The target was a c-type cytochrome from Zhongshania.

Target sequence: MHKWFVALLLLAASLTATAAEQAIVDRYKASCYACHGFGANGAPKTGVEADWSPRLEKGMDTLMKHTNEGFNAMPPKGLCFNCSADEFKALIEYMATPQS

Starting nanobody, numbered sequentially like the target: QVQLQESGGGLVQAGGSLRLSCAASGRTSSINIMGWFRQAPGKEREFVAAIKVSDGITNYADSVKGRFTISRDNAKNTVYLQMNSLKPEDTAVYYCAAFVRDPGGYLHLYWGQGTQVTVSS

Computed backbone of the complex, before any changes:
Amino acid sequence: MHKWFVALLLLAASLTATAAEQAIVDRYKASCYACHGFGANGAPKTGVEADWSPRLEKGMDTLMKHTNEGFNAMPPKGLCFNCSADEFKALIEYMATPQS
Amino acid sequence: QVQLQESGGGLVQAGGSLRLSCAASGRTSSINIMGWFRQAPGKEREFVAAIKVSDGITNYADSVKGRFTISRDNAKNTVYLQMNSLKPEDTAVYYCAAFVRDPGGYLHLYWGQGTQVTVSS
């Protein structure tokens, strides 16, 4: 009984994590990508470690503040008007993670 | 493809007002957001204001809140920037921007040519 419950919970957690990852990718495409996909107006490019390392050194709290309030060419909330603070953190982590 | 044409720039005294216009043409049905950016000489381009086409929600840079108002004429695919209480630090080339969603769900950025605004003291 308990062993089958644990296996079911682990499978459910894996499926929800995958859905959450895709939801963040979809929000990125519909907002942040417009500038961060190709580095428009000095935006750090998604997946490019050299662009993101200096920003990450400033700390997540600073990055979250700049995302929420806007910073230079970056509009407030990165044009994701309905993103939560947790979603902004996940978007920053997504963009800052080296891709291939 | 989307084309953007700005107008309404010029020279104005500090404390004065200007109204900028930006008309969109071409494949305008996929425009999701329209907005304004500006670039002063020797500085990076900065965000000014944006409006979401579907529901009219607006967003502003802190430096212009309370002084600038963005609005849209849905029938003409035109956005306006009403700039009041202008300051010399508002002097810049103002660029219209359109954010267009492609069939894959990706948002792409298109620019106008810019219109000069000069605020003299």

All structures and binding effects here were computed rather than measured, and may be mistaken.

Round 1 combined Lys52Tyr, Gly104Arg, Tyr106Arg and Leu107Met, and was predicted to weaken binding greatly. In the starting design, CDR3 lay along a target helix: Tyr106 packed against its Lys29 and Tyr33, while Leu107 covered its Ala30 and Ala34 and formed backbone hydrogen bonds with Lys29 and Ala34. The variant had no reliable pose, so no single edit could be blamed. The starting design remained the incumbent.

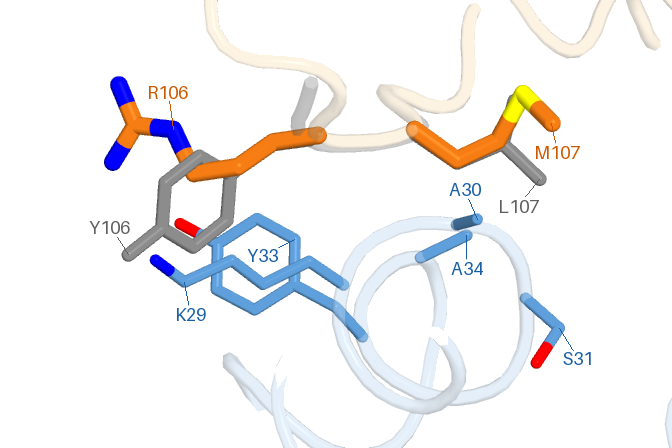
Leu107Met and Tyr106Arg are shown by target Lys29, Ala30, Tyr33 and Ala34, with old side chains gray, new ones orange and target residues blue. Dashes in these pictures mark polar contacts in a single prediction; some don't hold up in repeat predictions, and the text doesn't count them.

In round 2, Lys52His, Asn59Val, Phe99Trp and Tyr106Arg made the modelled interaction far weaker, and were dropped. Lys52 and Asn59 of CDR2 had rested on target Phe81, with Asn59 also hydrogen-bonding to the backbone of target Pro76. Phe99 had packed on target Ala34 and Leu79. Valine cannot make that side-chain hydrogen bond and tryptophan needs more room, but without a dependable pose these remained possibilities.

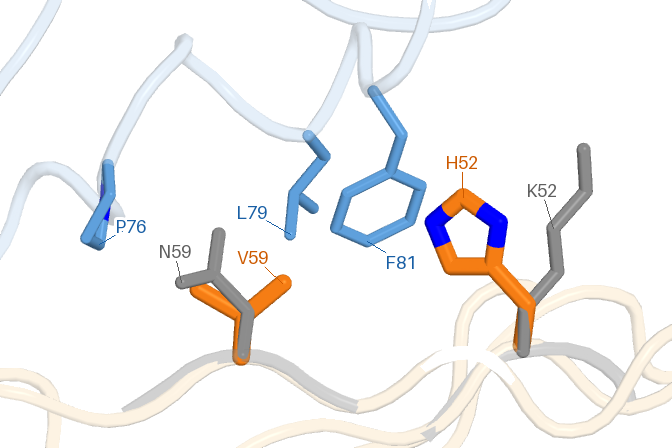
Asn59Val and Lys52His are overlaid on the incumbent's pose near target Pro76, Leu79 and Phe81.

Round 3 introduced Ile57Ser, Asp102Glu, Gly104Ser and Leu107Pro, which were predicted to destabilize the complex severely and were discarded. No convincing pose emerged. Of the four original residues, only Leu107 had made substantial contact. Proline has no amide hydrogen to donate, so it may have disrupted the backbone pairing with the target.

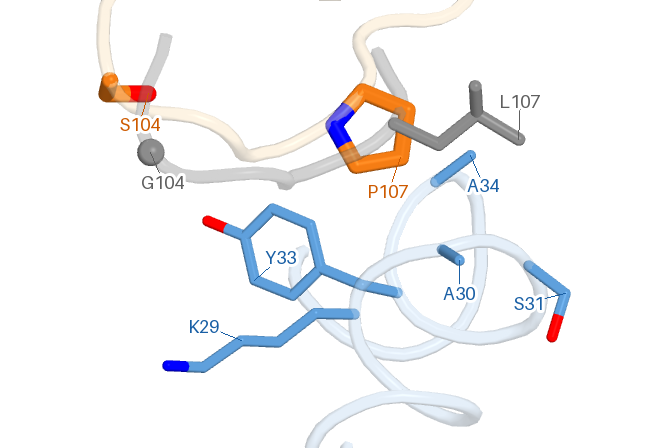
Leu107Pro and Gly104Ser appear beside target Lys29, Ala30, Tyr33 and Ala34.

Ser29Phe and His108Phe, in round 4, left predicted binding about the same. Binder position 29 made no lasting contact in either form, and Phe108 packed on target Tyr33 as the histidine had. Exchanging one ring for another apparently added little, and the incumbent stayed.

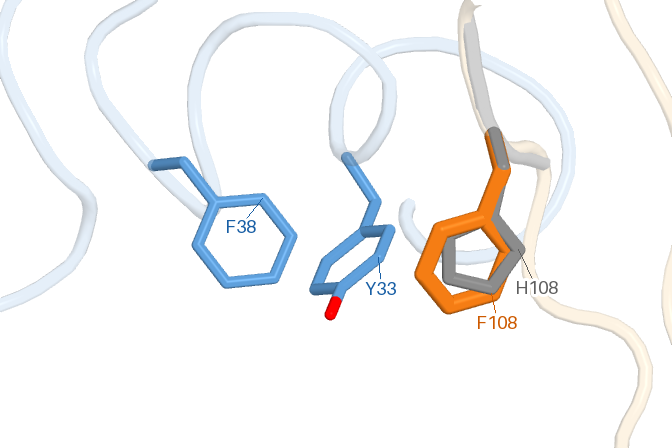
His108Phe is shown with target Tyr33 and Phe38.

Round 5 paired Thr58Tyr with Asn59Thr and was predicted to strengthen binding. Thr59 kept the packing on target Phe81 but gave up asparagine's contact and hydrogen bond with target Pro76. Position 58 had no steady contact before or after. Meanwhile, binder Ile57 moved onto Phe81 and binder Ile33 left it. A better fit of CDR2 around that ring may have outweighed the lost bond, though neither edit was tested alone. This variant became the incumbent.

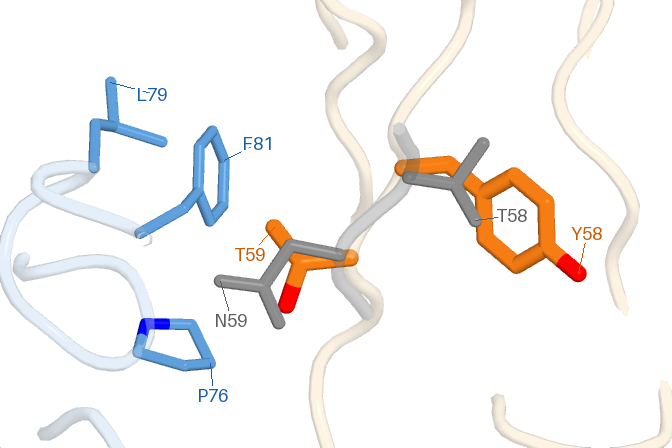
Asn59Thr and Thr58Tyr are drawn near target Pro76, Leu79 and Phe81.

With Ile33Ala, Thr59Gly, Phe99Tyr and Tyr106Phe in round 6, the modelled interaction became much weaker, and the incumbent stood. The variant could not be placed with confidence. The first two edits removed carbon that had touched target Leu79 and Phe81, and the third added a hydroxyl to a ring lying on nonpolar residues. Any of these, or the loss of Tyr106's hydroxyl, could have contributed.

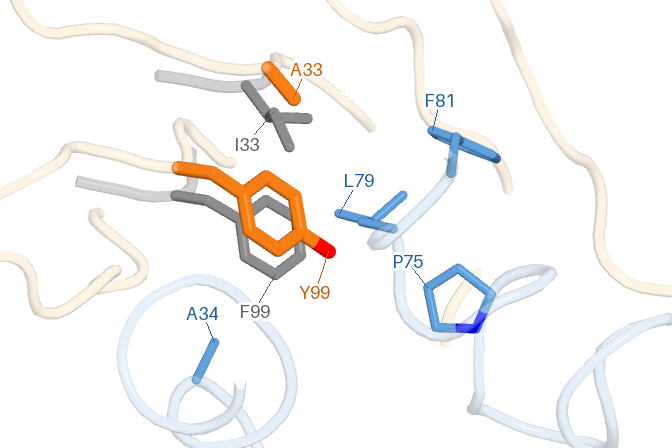
Phe99Tyr and Ile33Ala appear with target Ala34, Pro75, Leu79 and Phe81.

Round 7 tried Asn32Tyr, Thr59Asn, Val100Pro and Arg101Leu, with essentially no change in predicted binding. Asn59 recovered its hydrogen bond to target Pro76, Leu101 packed on target Ala30 as arginine had, Tyr32 grazed the same alanine, and Pro100 made no steady contact. Binder Arg45 and Gly105 gained backbone hydrogen bonds, while binder Phe47 left target Ala73 and His108 left target Tyr33. The extra hydrogen bonds brought no net advantage, and the incumbent was kept.

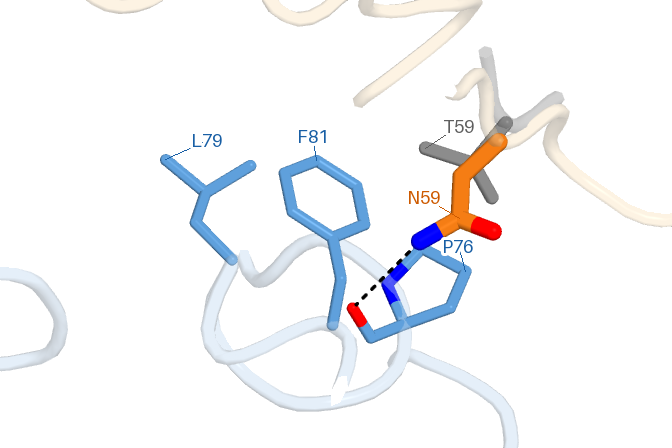
Thr59Asn is shown beside target Pro76, Leu79 and Phe81.

Thr59Ser and Leu109Asp were predicted in round 8 to weaken binding sharply, and were rejected. Serine, lacking threonine's methyl group, only brushed target Phe81 and Pro76. Leu109 had lightly touched target Ala34, Cys35, Ala40 and Asn41, whereas aspartate just reached Ala34. Framework residues Arg45 and Trp111 also lost target Asn41. Thinner packing and a charge beside an uncharged patch were both plausible causes.

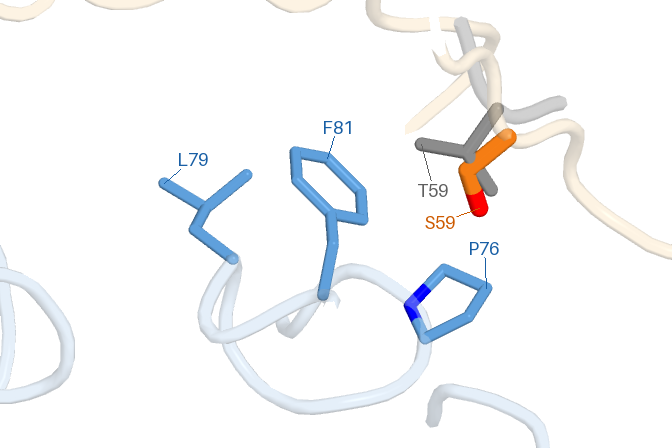
Thr59Ser is drawn with target Pro76, Leu79 and Phe81.

Round 9 brought Ile57Leu, Arg101Lys, Leu107Gly and Leu109Trp, and the modelled interaction got far weaker. Leu57 and Lys101 preserved their predecessors' contacts. Gly107, however, lost the packing on target Ala30 and Ala34 and the backbone bond to Ala34, which suggested that leucine's side chain helped hold the backbone in place. Trp109 reached target Leu79, but binder Phe99 lost that residue, and His108 and Trp111 also lost contacts. None of the edits was retained.

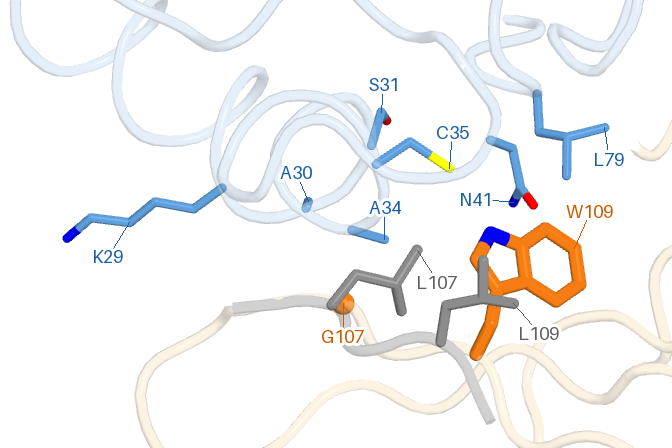
Leu107Gly and Leu109Trp are shown with target Lys29, Ala30, Ala34, Asn41 and Leu79.

In round 10, Asn32Arg, Met34Arg, Ile57Glu and Val100Pro were predicted to stabilize the complex, giving a new incumbent. Glu57 packed on target Phe81 as isoleucine had, presumably through its methylene groups, and the other three positions still had no steady target contact. Binder Leu107 gained target Ser31, while Arg45 and His108 lost their packing on target Asn41 and Tyr33. The contacts did not explain the improvement well, although a change in loop shape was conceivable.

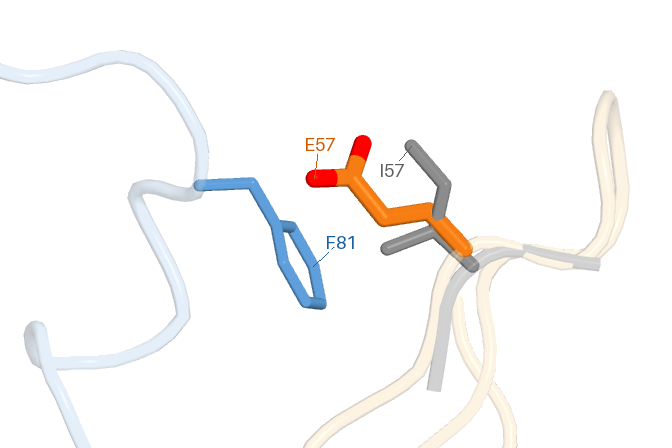
Ile57Glu appears next to target Phe81.

Round 11 made Thr59Ser, Phe99Met, Tyr106Ala and Leu107Ser, at a heavy predicted cost to binding. The variant had no trustworthy pose and was set aside. Each edit shrank or slimmed a side chain that had packed on the target, so the loss probably reflected poorer coverage of the helix, of target Leu79 and Phe81, or of both.

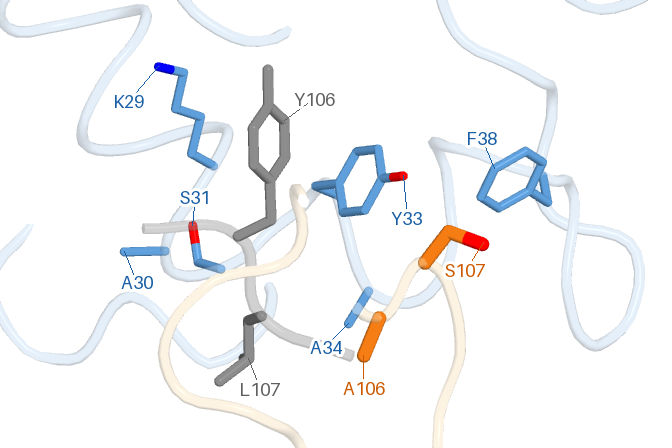
Leu107Ser and Tyr106Ala are superimposed on the incumbent's pose by target Lys29, Ala30, Tyr33 and Ala34.

Arg34Met, Glu57Ser, Tyr58Thr and Leu107Tyr followed in round 12 and were predicted to destabilize the complex greatly. Tyr107 kept target Ala30 and the backbone bond to Lys29, but lost Ser31 and both interactions with Ala34. A larger residue thus seemed to fit no better than glycine had. Ser57 scarcely reached target Phe81, Thr58 lost tyrosine's light touch on it, and binder position 34 still made no steady contact. Although His108 regained target Tyr33, the incumbent held.

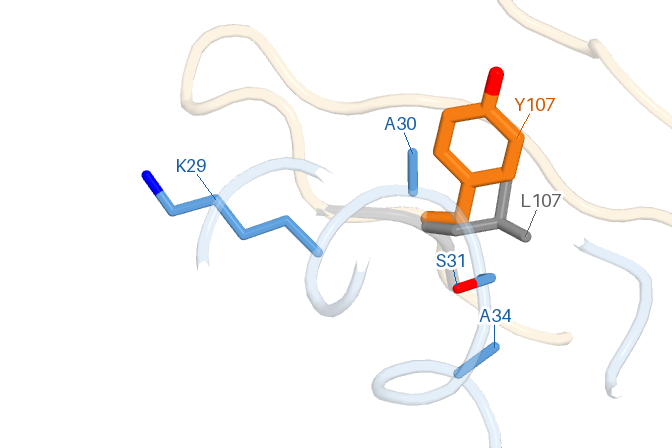
Leu107Tyr is drawn against target Lys29, Ala30, Ser31 and Ala34.

For round 13, the edits were Gly105Pro and Tyr106Asp, and the modelled interaction weakened drastically. No credible pose was found, and both were dropped. Gly105 had only skimmed target Lys29 and Ala30, but proline may have forbidden the turn that glycine allowed. Aspartate might have complemented the lysine's charge, yet it offered no ring to lie against target Tyr33.

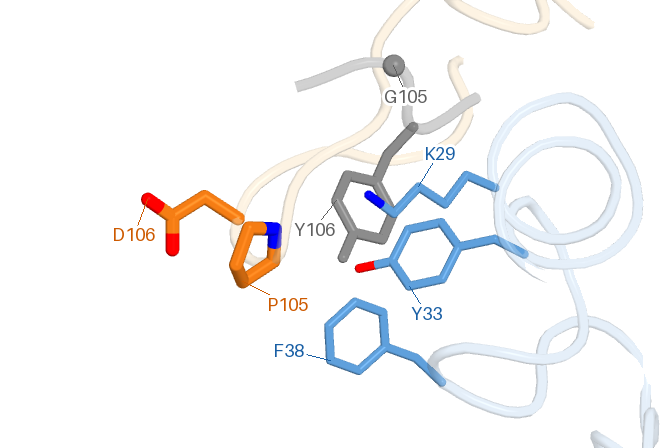
Tyr106Asp and Gly105Pro are laid over the incumbent's pose near target Lys29, Tyr33 and Phe38.

Round 14 combined Thr59Ile and Phe99Val, which were predicted to weaken binding greatly and were not kept. Ile59 still packed on target Phe81, but Val99 lost target Leu79 and hardly reached Ala34. Binder Leu107 also lost target Ser31 and its backbone bond to Ala34. New framework hydrogen bonds, from Glu44 to target Asn72 and Arg45 to target Ala73, did not compensate, nor did renewed packing by His108. The contacts pointed to the missing Phe99 ring, though that edit was not isolated.

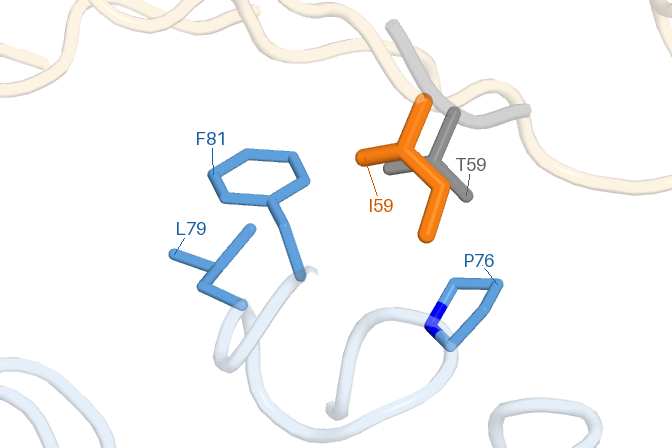
Thr59Ile is shown near target Pro76, Leu79 and Phe81.

Ile33Leu, Tyr58Ile, Gly104Ser and Leu107Arg made the modelled interaction much weaker in round 15, leaving the incumbent in place. Ile33 had packed on target Leu79, while Tyr58 and Gly104 had been peripheral. The pose was too uncertain to interpret, but a long, charged arginine seemed a poor substitute for a leucine seated on two target alanines.

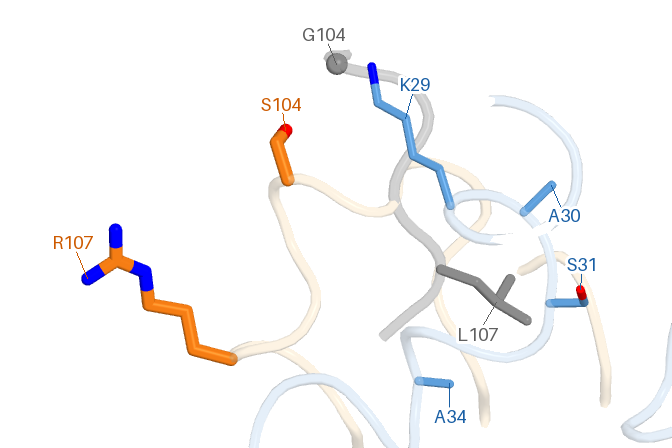
Leu107Arg and Gly104Ser are overlaid on the incumbent's pose beside target Lys29, Ala30, Ser31 and Ala34.

Round 16 tested Ile33Glu, Phe99Leu, Tyr106Arg and Leu107Val, and a severe destabilization of the complex was predicted. This variant also lacked a reliable pose and was discarded. Glutamate put a charge where isoleucine had met target Leu79, and arginine put a like charge where tyrosine had met target Lys29. The other two edits kept nonpolar character but shortened the side chains' reach.

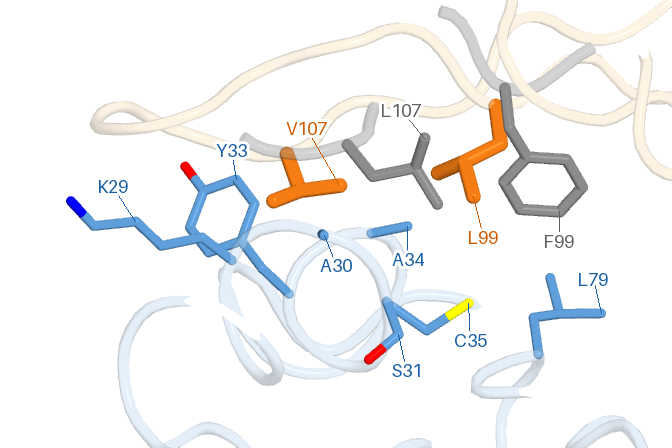
Leu107Val and Phe99Leu are superimposed on the incumbent's pose with target Lys29, Ala30, Ala34 and Leu79.

In round 17, Phe99His, Gly104Arg, Gly105His and Tyr106Trp were predicted to weaken binding greatly, and were rejected. Rings remained at positions 99 and 106, yet no confident placement resulted. Histidine's polarity near target Leu79, tryptophan's bulk near target Tyr33, or the loss of two flexible glycines could each have been responsible.

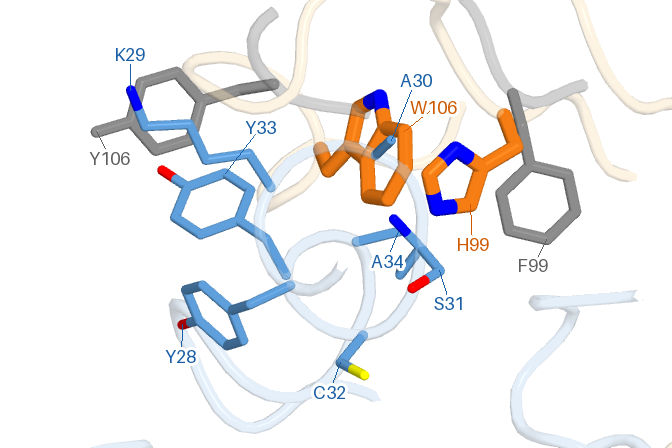
Tyr106Trp and Phe99His are laid over the incumbent's pose by target Lys29, Ala30, Tyr33 and Ala34.

The best design was the round 10 incumbent, carrying Asn32Arg, Met34Arg, Ile57Glu, Thr58Tyr, Asn59Thr and Val100Pro. It was predicted to bind far more strongly than the starting nanobody, with moderate confidence in the modelled interface.

Final sequence: QVQLQESGGGLVQAGGSLRLSCAASGRTSSIRIRGWFRQAPGKEREFVAAIKVSDGEYTYADSVKGRFTISRDNAKNTVYLQMNSLKPEDTAVYYCAAFPRDPGGYLHLYWGQGTQVTVSS

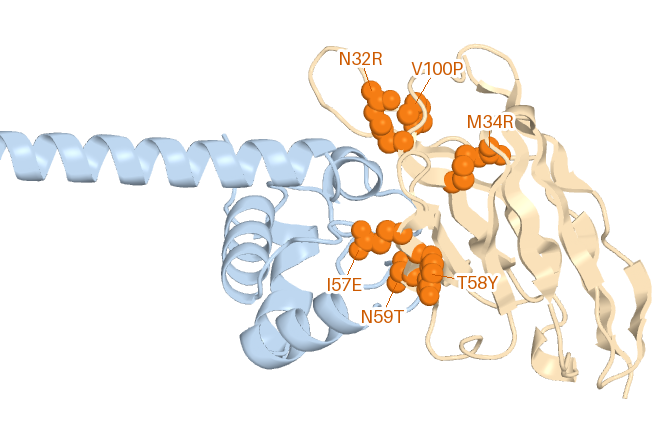
The final complex is shown with the target pale blue, the binder pale orange and the side chains that differ from the start as orange spheres.

Against the target helix, the predictions favored an intact CDR3 core: Phe99 spanning target Ala34 and Leu79, Tyr106 on target Lys29 and Tyr33, and Leu107 on target Ala30, Ser31 and Ala34, backed by two backbone hydrogen bonds. Every variant that replaced one of these three fared far worse, even with conservative substitutions, although other edits always came along.

On the target's loops, the predictions favored Ile33 against target Leu79, and Lys52, Glu57 and Thr59 around target Phe81. That ring appeared to need side chains with enough carbon to pack on it, even charged ones. Threonine or asparagine suited position 59, and isoleucine or glutamate position 57. Framework residues Phe37, Glu46 and Phe47, never edited, covered target Asn72, Ala73, Pro75 and Pro76, with Phe47 adding a backbone hydrogen bond to Asn72.

The predictions argued against resizing or charging the CDR3 core, replacing Gly104 or Gly105, and shrinking the side chains around target Phe81. They favored keeping those features and varying the residues at their edges, since extra hydrogen bonds alone did not ensure a stronger modelled interaction.